# Refining a nanobody against a DUF4326 protein

The surface this nanobody covers is formed largely by loops, with some help from helical residues, and it mixes aromatic and aliphatic side chains with aspartates and arginines. It belongs to a DUF4326 domain-containing protein from Mycobacterium avium complex. Every structure and binding effect described here is computed, and none has been measured.

Target sequence: MPERIQRRRVKGFVMPVEAIYVGRPTIFGNPWKVKHGFEVDGPGLYFLGDGYHDADDIDTAHQFAADLYREWLEQGSNSRALACRRIDETAVDRDALDRRRRRILGQLPSLRGRDLACWCPPGLACHGDVLLELANQEVSIGGL

Starting nanobody sequence: EVQLVESGGGLVQAGGSLRLSCVASGIILSKHILAWYRQPPGNERDWVATIFRERIAYADSVKGRFTVSRDNAKNTLYLQMNSLEPEDTATYYCWDFFKNIWGQGTLVTVSS

The predicted pose of the binder on its target:
């Protein structure tokens, strides 16, 4: 079973040969970042000029960022982060995000069966988990 | 544990007023992006207003007639609806963006 692995910048770490890195700056990187402890920053979160949303803890922050990523890939401009256009629409380039979304979706077949690497710690939710699920769902429509 | 509960809906004549409440538990409203939506009978949910911290935005169709406010001590969001029109007939929902949680809704019927 393909799995999410943590890429690490430490002596002795070796990236598995068959793993694909899906963090920034690749197109797969999550536009929604966990910053400054529990802050989540990214498109659609610049409501009224604040630029971020404070989560209550690190697990919640990472889950929120992963949820926004999944919703973006599944729903496009109708996702909750991008559909809420009434507060500060100048901070979001929706066309660029939609072009990137379409490129990611088009490249999901190349991720099938491959381990996916990102920087996120193993105990925290990650956009890599979303990609892992989406890429492997389409392999067996008629089978499990 | 996280709940949003709307109340204050009812039947009102055109030109009348109603005040809706959304009481939250399990979250601190002043920290969250919150919105009012409405679903007219047989139609999809429409955005009404959004509040985050001290800033509020309204849909064009309700500007000047509806006012959003928040009581942080009571953890309650309000929607004051004035000059109601039959087109305002809908089930009104409050929504927490961060938790992606909706209330169960409160029905407003505006008779002509």
């Amino acid at each position: 079973m393909p799995e999410r692995i943590q890429r690490r910048r430490v002596k002795g770490f070796v990236m598995p040969v068959e793993a694909i890195y899906v963090g920034r700056p690749t197109i797969f990187g999550n536009p929604w970042k966990v910053k400054h402890g529990f802050e989540v920053d990214g498109p659609g979160l610049y409501f009224l000029g604040d630029g971020y949303h404070d989560a209550d803890d690190i697990d919640t922050a990472h889950q929120f960022a992963a949820d926004l990523y999944r919703e973006w890939l599944e729903q496009g401009s109708n996702s909750r982060a991008l559909a809420c256009r009434r507060i500060d629409e100048t901070a979001v380039d929706r066309d660029a995000l939609d072009r990137r979304r379409r490129r990611i979706l088009g490249q999901l077949p190349s991720l099938r069966g491959r381990d996916l690497a990102c920087w996120c710690p193993p105990g925290l939710a990650c956009h890599g988990d979303v990609l892992l699920e989406l890429a492997n769902q389409e392999v067996s429509i008629g089978g499990l | 544990e996280v709940q949003l509960v709307e109340s204050g809906g009812g039947l009102v004549q055109a030109g009348g007023s109603l005040r809706l409440s959304c009481v939250a538990s399990g979250i601190i409203l002043s920290k969250h992006i919150l919105a009012w939506y409405r679903q007219p009978p047989g139609n999809e949910r429409d955005w009404v207003a959004t509040i985050f911290r001290e800033r509020i935005a309204y849909a064009d169709s309700v500007k000047g007639r509806f006012t959003v406010s928040r009581d942080n001590a009571k953890n309650t969001l309000y929607l004051q609806m004035n000059s109601l029109e039959p087109e305002d007939t809908a089930t009104y929902y409050c929504w927490d963006f961060f938790k992606n949680i909706w209330g169960q809704g409160t029905l407003v019927t505006v008779s002509s």

Residues are numbered sequentially along each chain, without an antibody numbering scheme. Mutations are always in the binder, and each variant is built on and compared with the running best.

At the outset, the binder's CDR1 and CDR2 meet a target loop carrying F47, L48 and D50. Its CDR3 lies against target L45, H53, A55, R80 and A81, along with the helical residues T60 and F64.

## CDR3 and the contacts around target F47

The first variant is F97E, and computed binding goes down sharply. Binder F97 in CDR3 rests against target L45, F64, R80 and A81, and its backbone forms a hydrogen bond with R80. With glutamate there, the model cannot place the binder reliably. The likely cause is that a charged group, which is costly to strip of water, replaces a ring suited to mostly nonpolar surroundings.

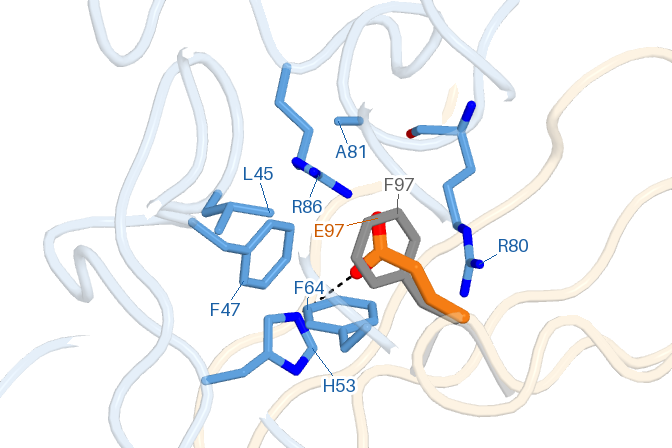
F97E is shown with the old side chain in gray, the new one in orange and target residues, including L45, F64, R80 and A81, in blue. Each close-up shows one of several predicted models, with close polar atoms joined by dashes; only those that persist from model to model count as bonds in the text.

I33A+A57S is predicted to be harmless, though it offers no gain. In CDR1, alanine keeps the contact that isoleucine makes with target F47. In CDR2, A57 only grazes target R86 and I87, and serine makes no lasting contact. Little seems to be lost with either change, and the starting design remains the running best.

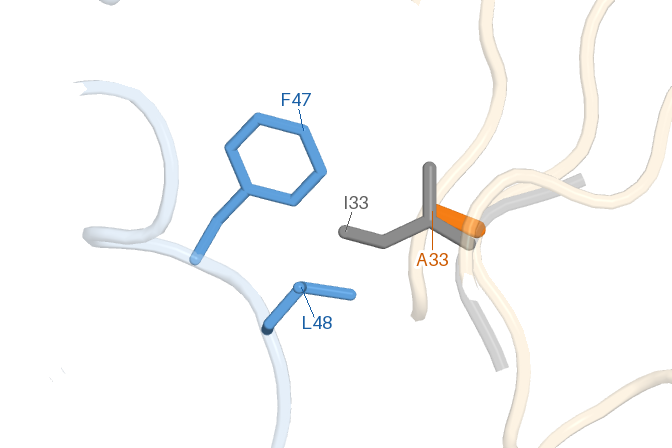
I33A is shown beside target F47 and L48.

With R55T+A57P, the binder is less likely to bind, by the model. Binder R55 in CDR2 lies against target L48 and hydrogen-bonds to its backbone, while A57 is peripheral. The variant has no dependable bound structure. Threonine may be too short to reach L48, or proline may distort the binder's backbone, but the pair does not separate these explanations.

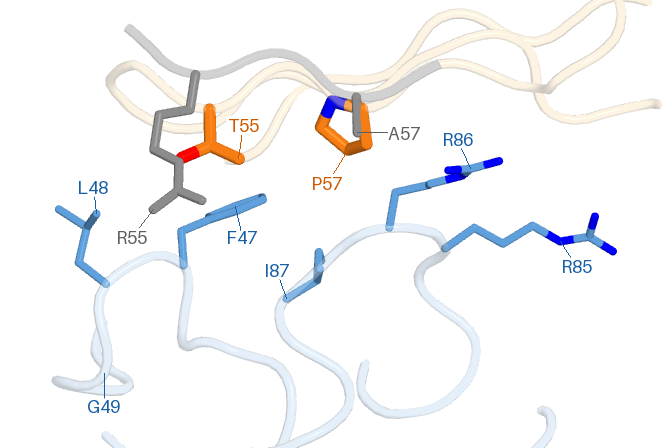
R55T+A57P is shown near target F47, L48, R86 and I87.

The predicted effect of Y58H+N100T is negative. Binder Y58 in CDR2 has no persistent target contact, whereas N100 in CDR3 sits against target R80. The variant's placement is uncertain, so new contacts cannot be read. Disturbing the R80 contact is plausible, although an indirect effect of Y58H is also possible.

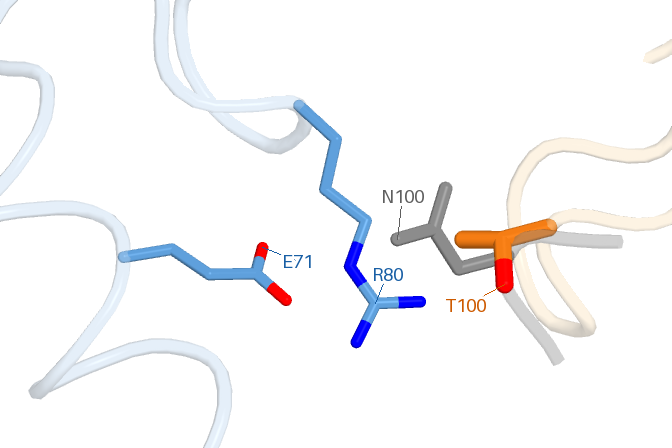
N100T is shown with target E71 and R80.

## CDR2 arginines and the tip of CDR3

R55Y+F98Y leaves computed binding about where it was. Tyrosine at binder position 55 still touches target L48 but loses the backbone hydrogen bond. In CDR3, F98 lies against target H53, A55, T60 and F64. Y98 adds hydrogen bonds to T60 and the D56 backbone and keeps its own backbone bond to R80, while binder W95 picks up target C84. The gains and losses may cancel, and the variant is not kept.

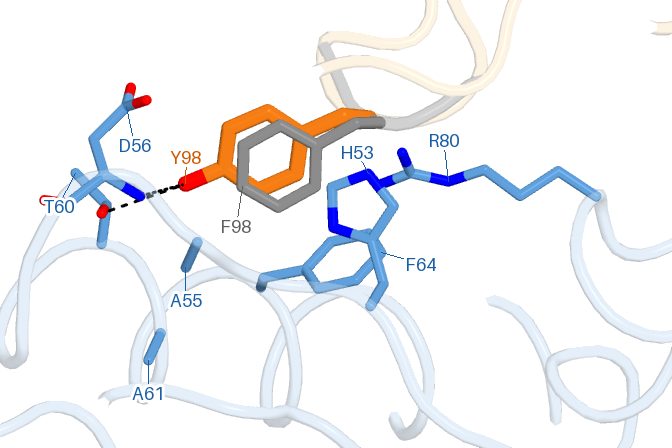
F98Y is shown among target H53, A55, D56, T60, F64 and R80.

R53H is predicted to be harmless. Binder R53 in CDR2 forms a salt bridge with target D50, whereas histidine makes no consistent contact, and binder F98 also loses touch with target H53. The bridge apparently contributes little, as often happens when water competes for both charges. The running best is unchanged.

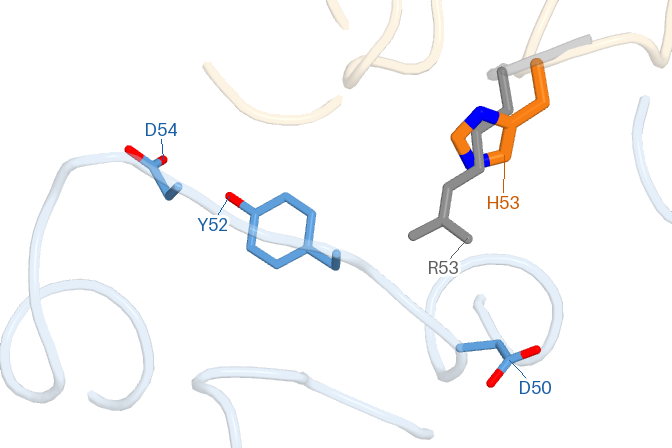
R53H is shown near target D50, Y52 and D54.

For R53L+F98Y, the predicted effect is again neutral. Leucine gives up the bridge to target D50, but binder R55 takes it over, and binder K99 pairs with target D56. This time Y98 simply reproduces the contacts of phenylalanine, so its extra hydrogen bonds are not a dependable feature. Neither mutation is carried forward.

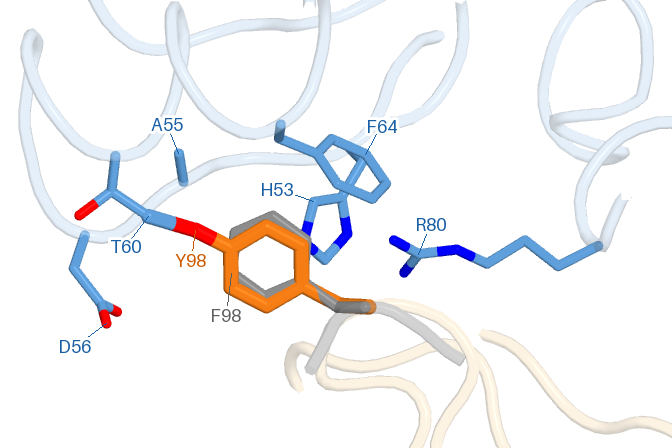
F98Y, from the R53L+F98Y variant, is shown with target H53, A55, T60, F64 and R80.

## CDR1 packing and the region around target F64

Computed binding goes up with I28R+I33L. Position 28 in CDR1 stays clear of the target as either isoleucine or arginine. At position 33, isoleucine touches only target F47, while leucine reaches F47, Y52 and C84. Binder W95 also gains C84, and binder F98 gains target Y52. Leucine branches farther from the backbone and may fill this space better, though the benefit cannot be assigned to one mutation. Both enter the running best.

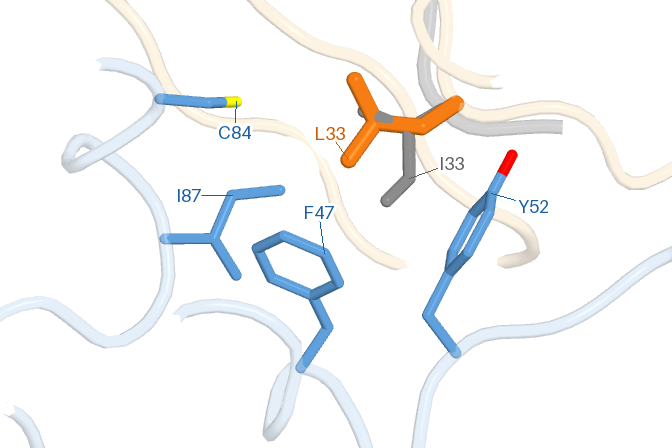
I33L is shown against target F47, Y52, C84 and I87.

F97E+F98M is predicted to be very harmful. In the running best, binder F97 contacts target L45, Y52, F64, R80, A81 and C84, and F98 contacts Y52 and F64. The variant yields no trustworthy complex. Since F97E alone has a similar effect on the starting design, the glutamate probably suffices to explain this, and little is learned about methionine.

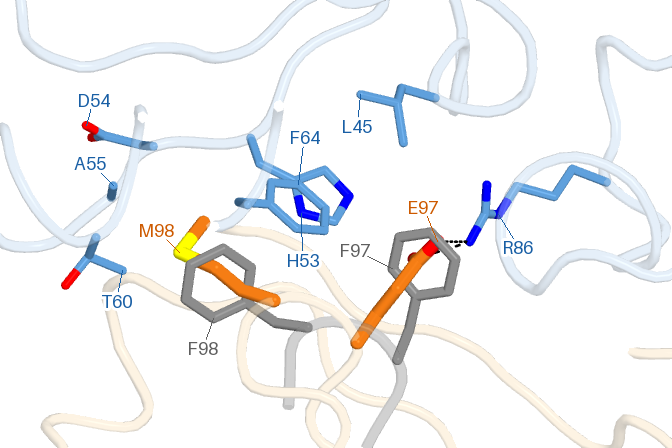
F97E+F98M is shown near target L45, H53, A55, T60 and F64.

With N100E, the binder is far less likely to bind, by the model. The asparagine rests on target R80, and glutamate might seem a natural partner for that arginine, yet no reliable binding arrangement emerges. The longer side chain may fit poorly, or its charge may clash with nearby target E71. A neighboring opposite charge does not guarantee a salt bridge.

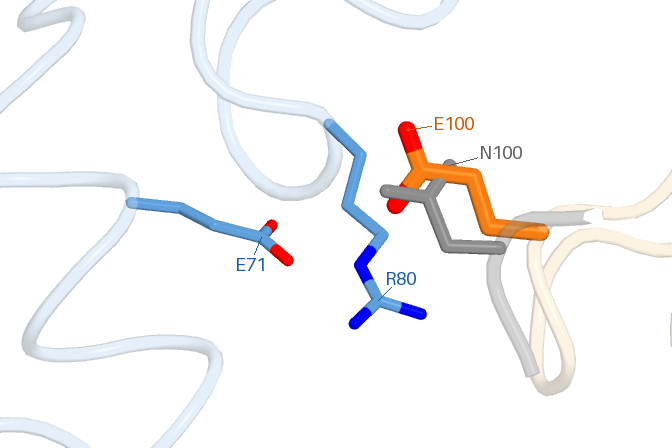
N100E is shown alongside target E71 and R80.

R55H+F97W has a strongly negative predicted effect. Binder R55 here touches target F47, L48 and I87 and hydrogen-bonds to the F47 backbone, while F97 occupies its mostly nonpolar site. The model finds no convincing placement for the variant. Tryptophan may be too bulky for that site, and histidine may lack the reach of arginine, so either could be responsible.

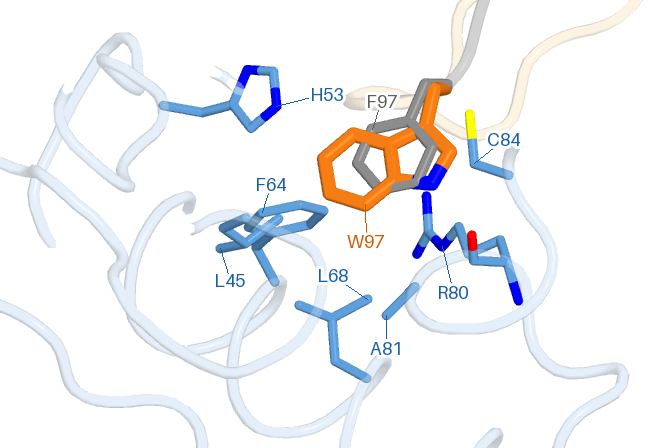
F97W is shown among target L45, H53, F64, R80, A81 and C84.

F98V sends computed binding up by a large margin. Phenylalanine contacts target Y52 and F64, whereas valine contacts A55 and F64, and both keep the backbone hydrogen bond to R80. The main changes appear in CDR1, where binder K31 forms salt bridges with target D54 and D56, and binder H32 hydrogen-bonds to D56. The smaller side chain seems to let this acidic loop settle against CDR1, which neither aromatic residue achieves. F98V joins the running best.

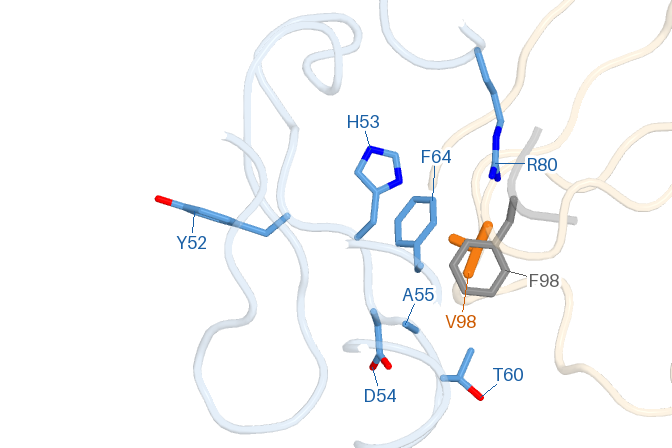
F98V is shown with target Y52, H53, D54, A55, F64 and R80.

## The acidic target loop and its neighbors

L33M makes no appreciable difference to computed binding. Leucine now lies against target F47 and H53, and methionine does the same, although the bridge from binder K31 to target D56 disappears. Either nonpolar side chain appears to suit the site, and leucine stays.

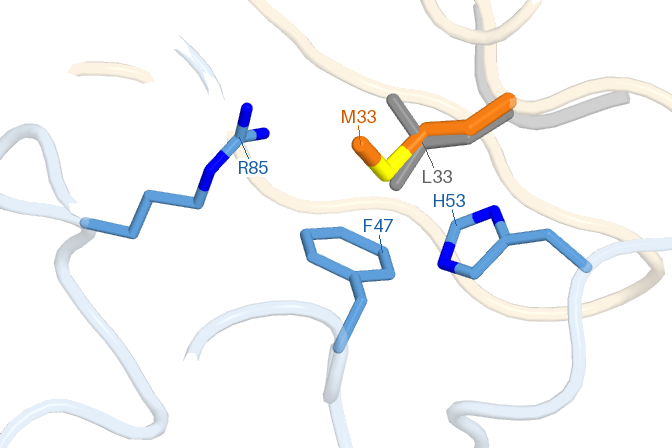
L33M is shown next to target F47 and H53.

E54D+R55K is predicted to be helpful. In CDR2, lysine retains the arginine's current contacts with target F47, L48 and D50, including the hydrogen bond to the L48 backbone, and adds a salt bridge to D50. Binder E54 has no stable contact, and its replacement sits close to target D50, a like charge that would ordinarily be unfavorable.

The surroundings adjust too. Binder R53 exchanges its D50 bridge for a hydrogen bond to the target G51 backbone, binder F52 gains G51, and binder A57 gains target I87, while binder K31 loses its bridge to target D56. A closer fit of CDR2 may outweigh the repulsion, but neither mutation is tested alone. The pair is carried forward.

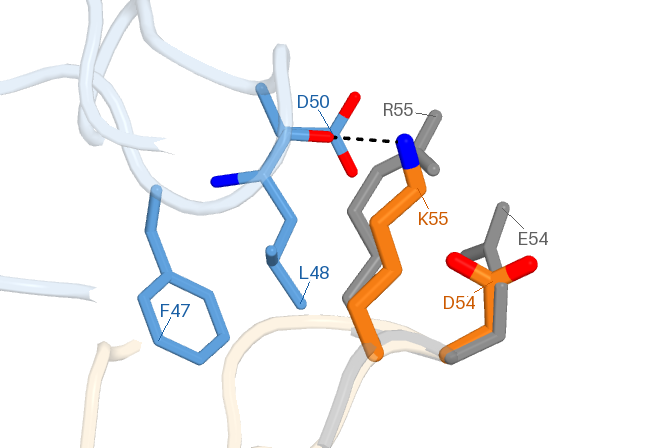
E54D+R55K is shown beside target F47, L48 and D50.

Computed binding goes down steeply with L29I+V98F. Position 29 in CDR1 does not engage the target in either form. The restored F98 touches target Y52 and T60 as well as A55 and F64, but binder K31 loses its bridge to target D54, and binder H32 loses its hydrogen bonds to D54 and D56. L29I may contribute, but the pattern mirrors F98V and suggests that the ring gains local packing at the expense of CDR1.

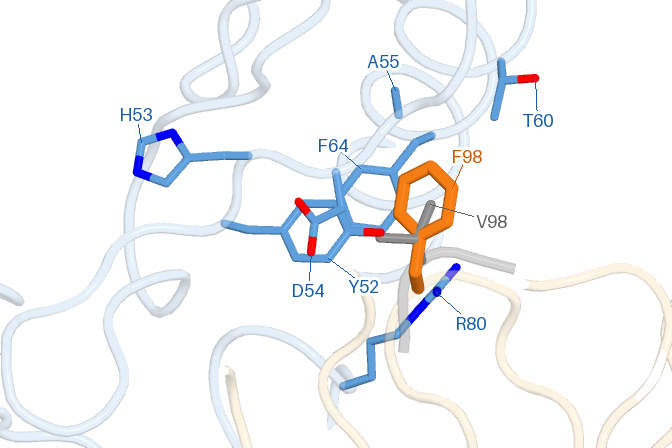
V98F is shown among target Y52, D54, A55, T60, F64 and R80.

K99S+N100K makes the binder much less likely to bind, by the model. In CDR3, K99 rests on target T60 and N100 on target R80, and the variant cannot be positioned with confidence. Lysine could be repelled by R80, while serine could forfeit the T60 contact. Given the results with threonine and glutamate, position 100 may need asparagine's particular size and shape, although only N100E isolates it.

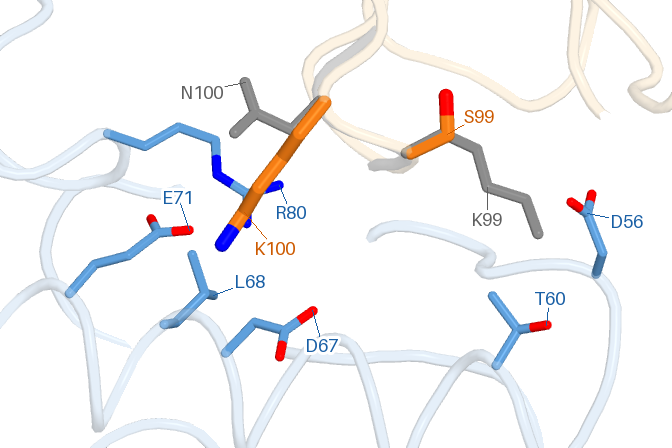
K99S+N100K is laid onto the earlier design's pose, near target D56, T60, E71 and R80.

H32R+F52G is predicted to be highly harmful. Binder H32 lies against target D56 and hydrogen-bonds to it and to the D54 backbone, and arginine replaces these contacts with one salt bridge to D56. Binder F52 in CDR2 covers target F47, D50, G51 and H53, whereas glycine only brushes F47. Binder R53 also loses its bonds to the target G51 and Y52 backbone, and binder K55 loses F47. Removing the ring plausibly loosens CDR2, but H32R may share the responsibility.

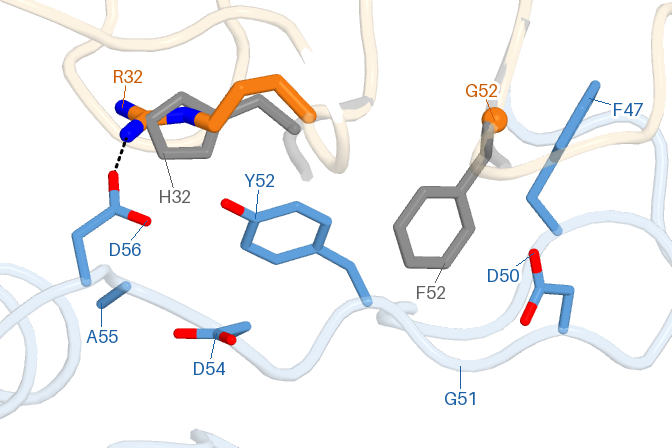
H32R+F52G is shown with target F47, D50, G51, D54 and D56.

## The whole interface

The best design overall carries I28R, I33L, E54D, R55K and F98V. Its computed binding is far above that of the start, and its interface is modelled with confidence.

Final nanobody sequence: EVQLVESGGGLVQAGGSLRLSCVASGIRLSKHLLAWYRQPPGNERDWVATIFRDKIAYADSVKGRFTVSRDNAKNTLYLQMNSLEPEDTATYYCWDFVKNIWGQGTLVTVSS

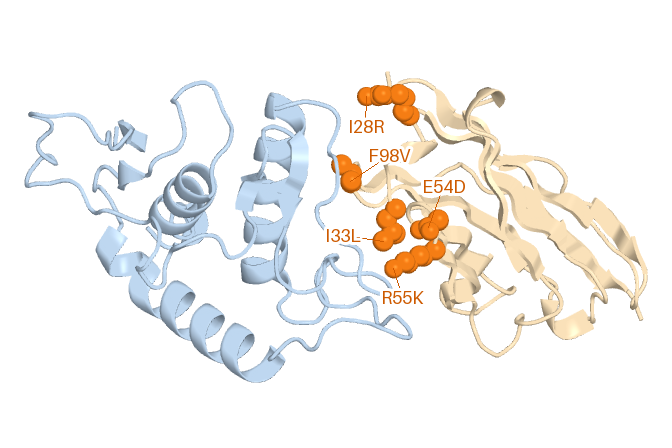
The final complex is shown with the target in pale blue, the binder in pale orange and the side chains that differ from the start as orange spheres.

In CDR3, the predictions favor phenylalanine at binder position 97, against target L45, H53, F64 and R80, and a small nonpolar valine at 98, against A55 and F64. Both positions make backbone hydrogen bonds to target R80, which is also flanked by binder W95 and the neutral N100.

Along the acidic target loop, the predictions favor binder K31 and H32 as polar partners for D54 and D56, and leucine or methionine at 33 against F47 and H53. They also favor keeping the ring of binder F52 over target F47, with a long, positive side chain at 55 that reaches the L48 backbone and D50. Binder position 53 appears tolerant in the starting design, and the separate value of binder R28 and D54 is unresolved.

The predictions argue against glutamate at 97 or 100 and against returning to phenylalanine at 98. Tryptophan at 97, lysine at 100, proline at 57 and glycine at 52 also warrant caution, although each is seen only with a second mutation. Overall, they favor side chains that let all three CDRs meet the target together, even when a larger residue would make more contacts of its own.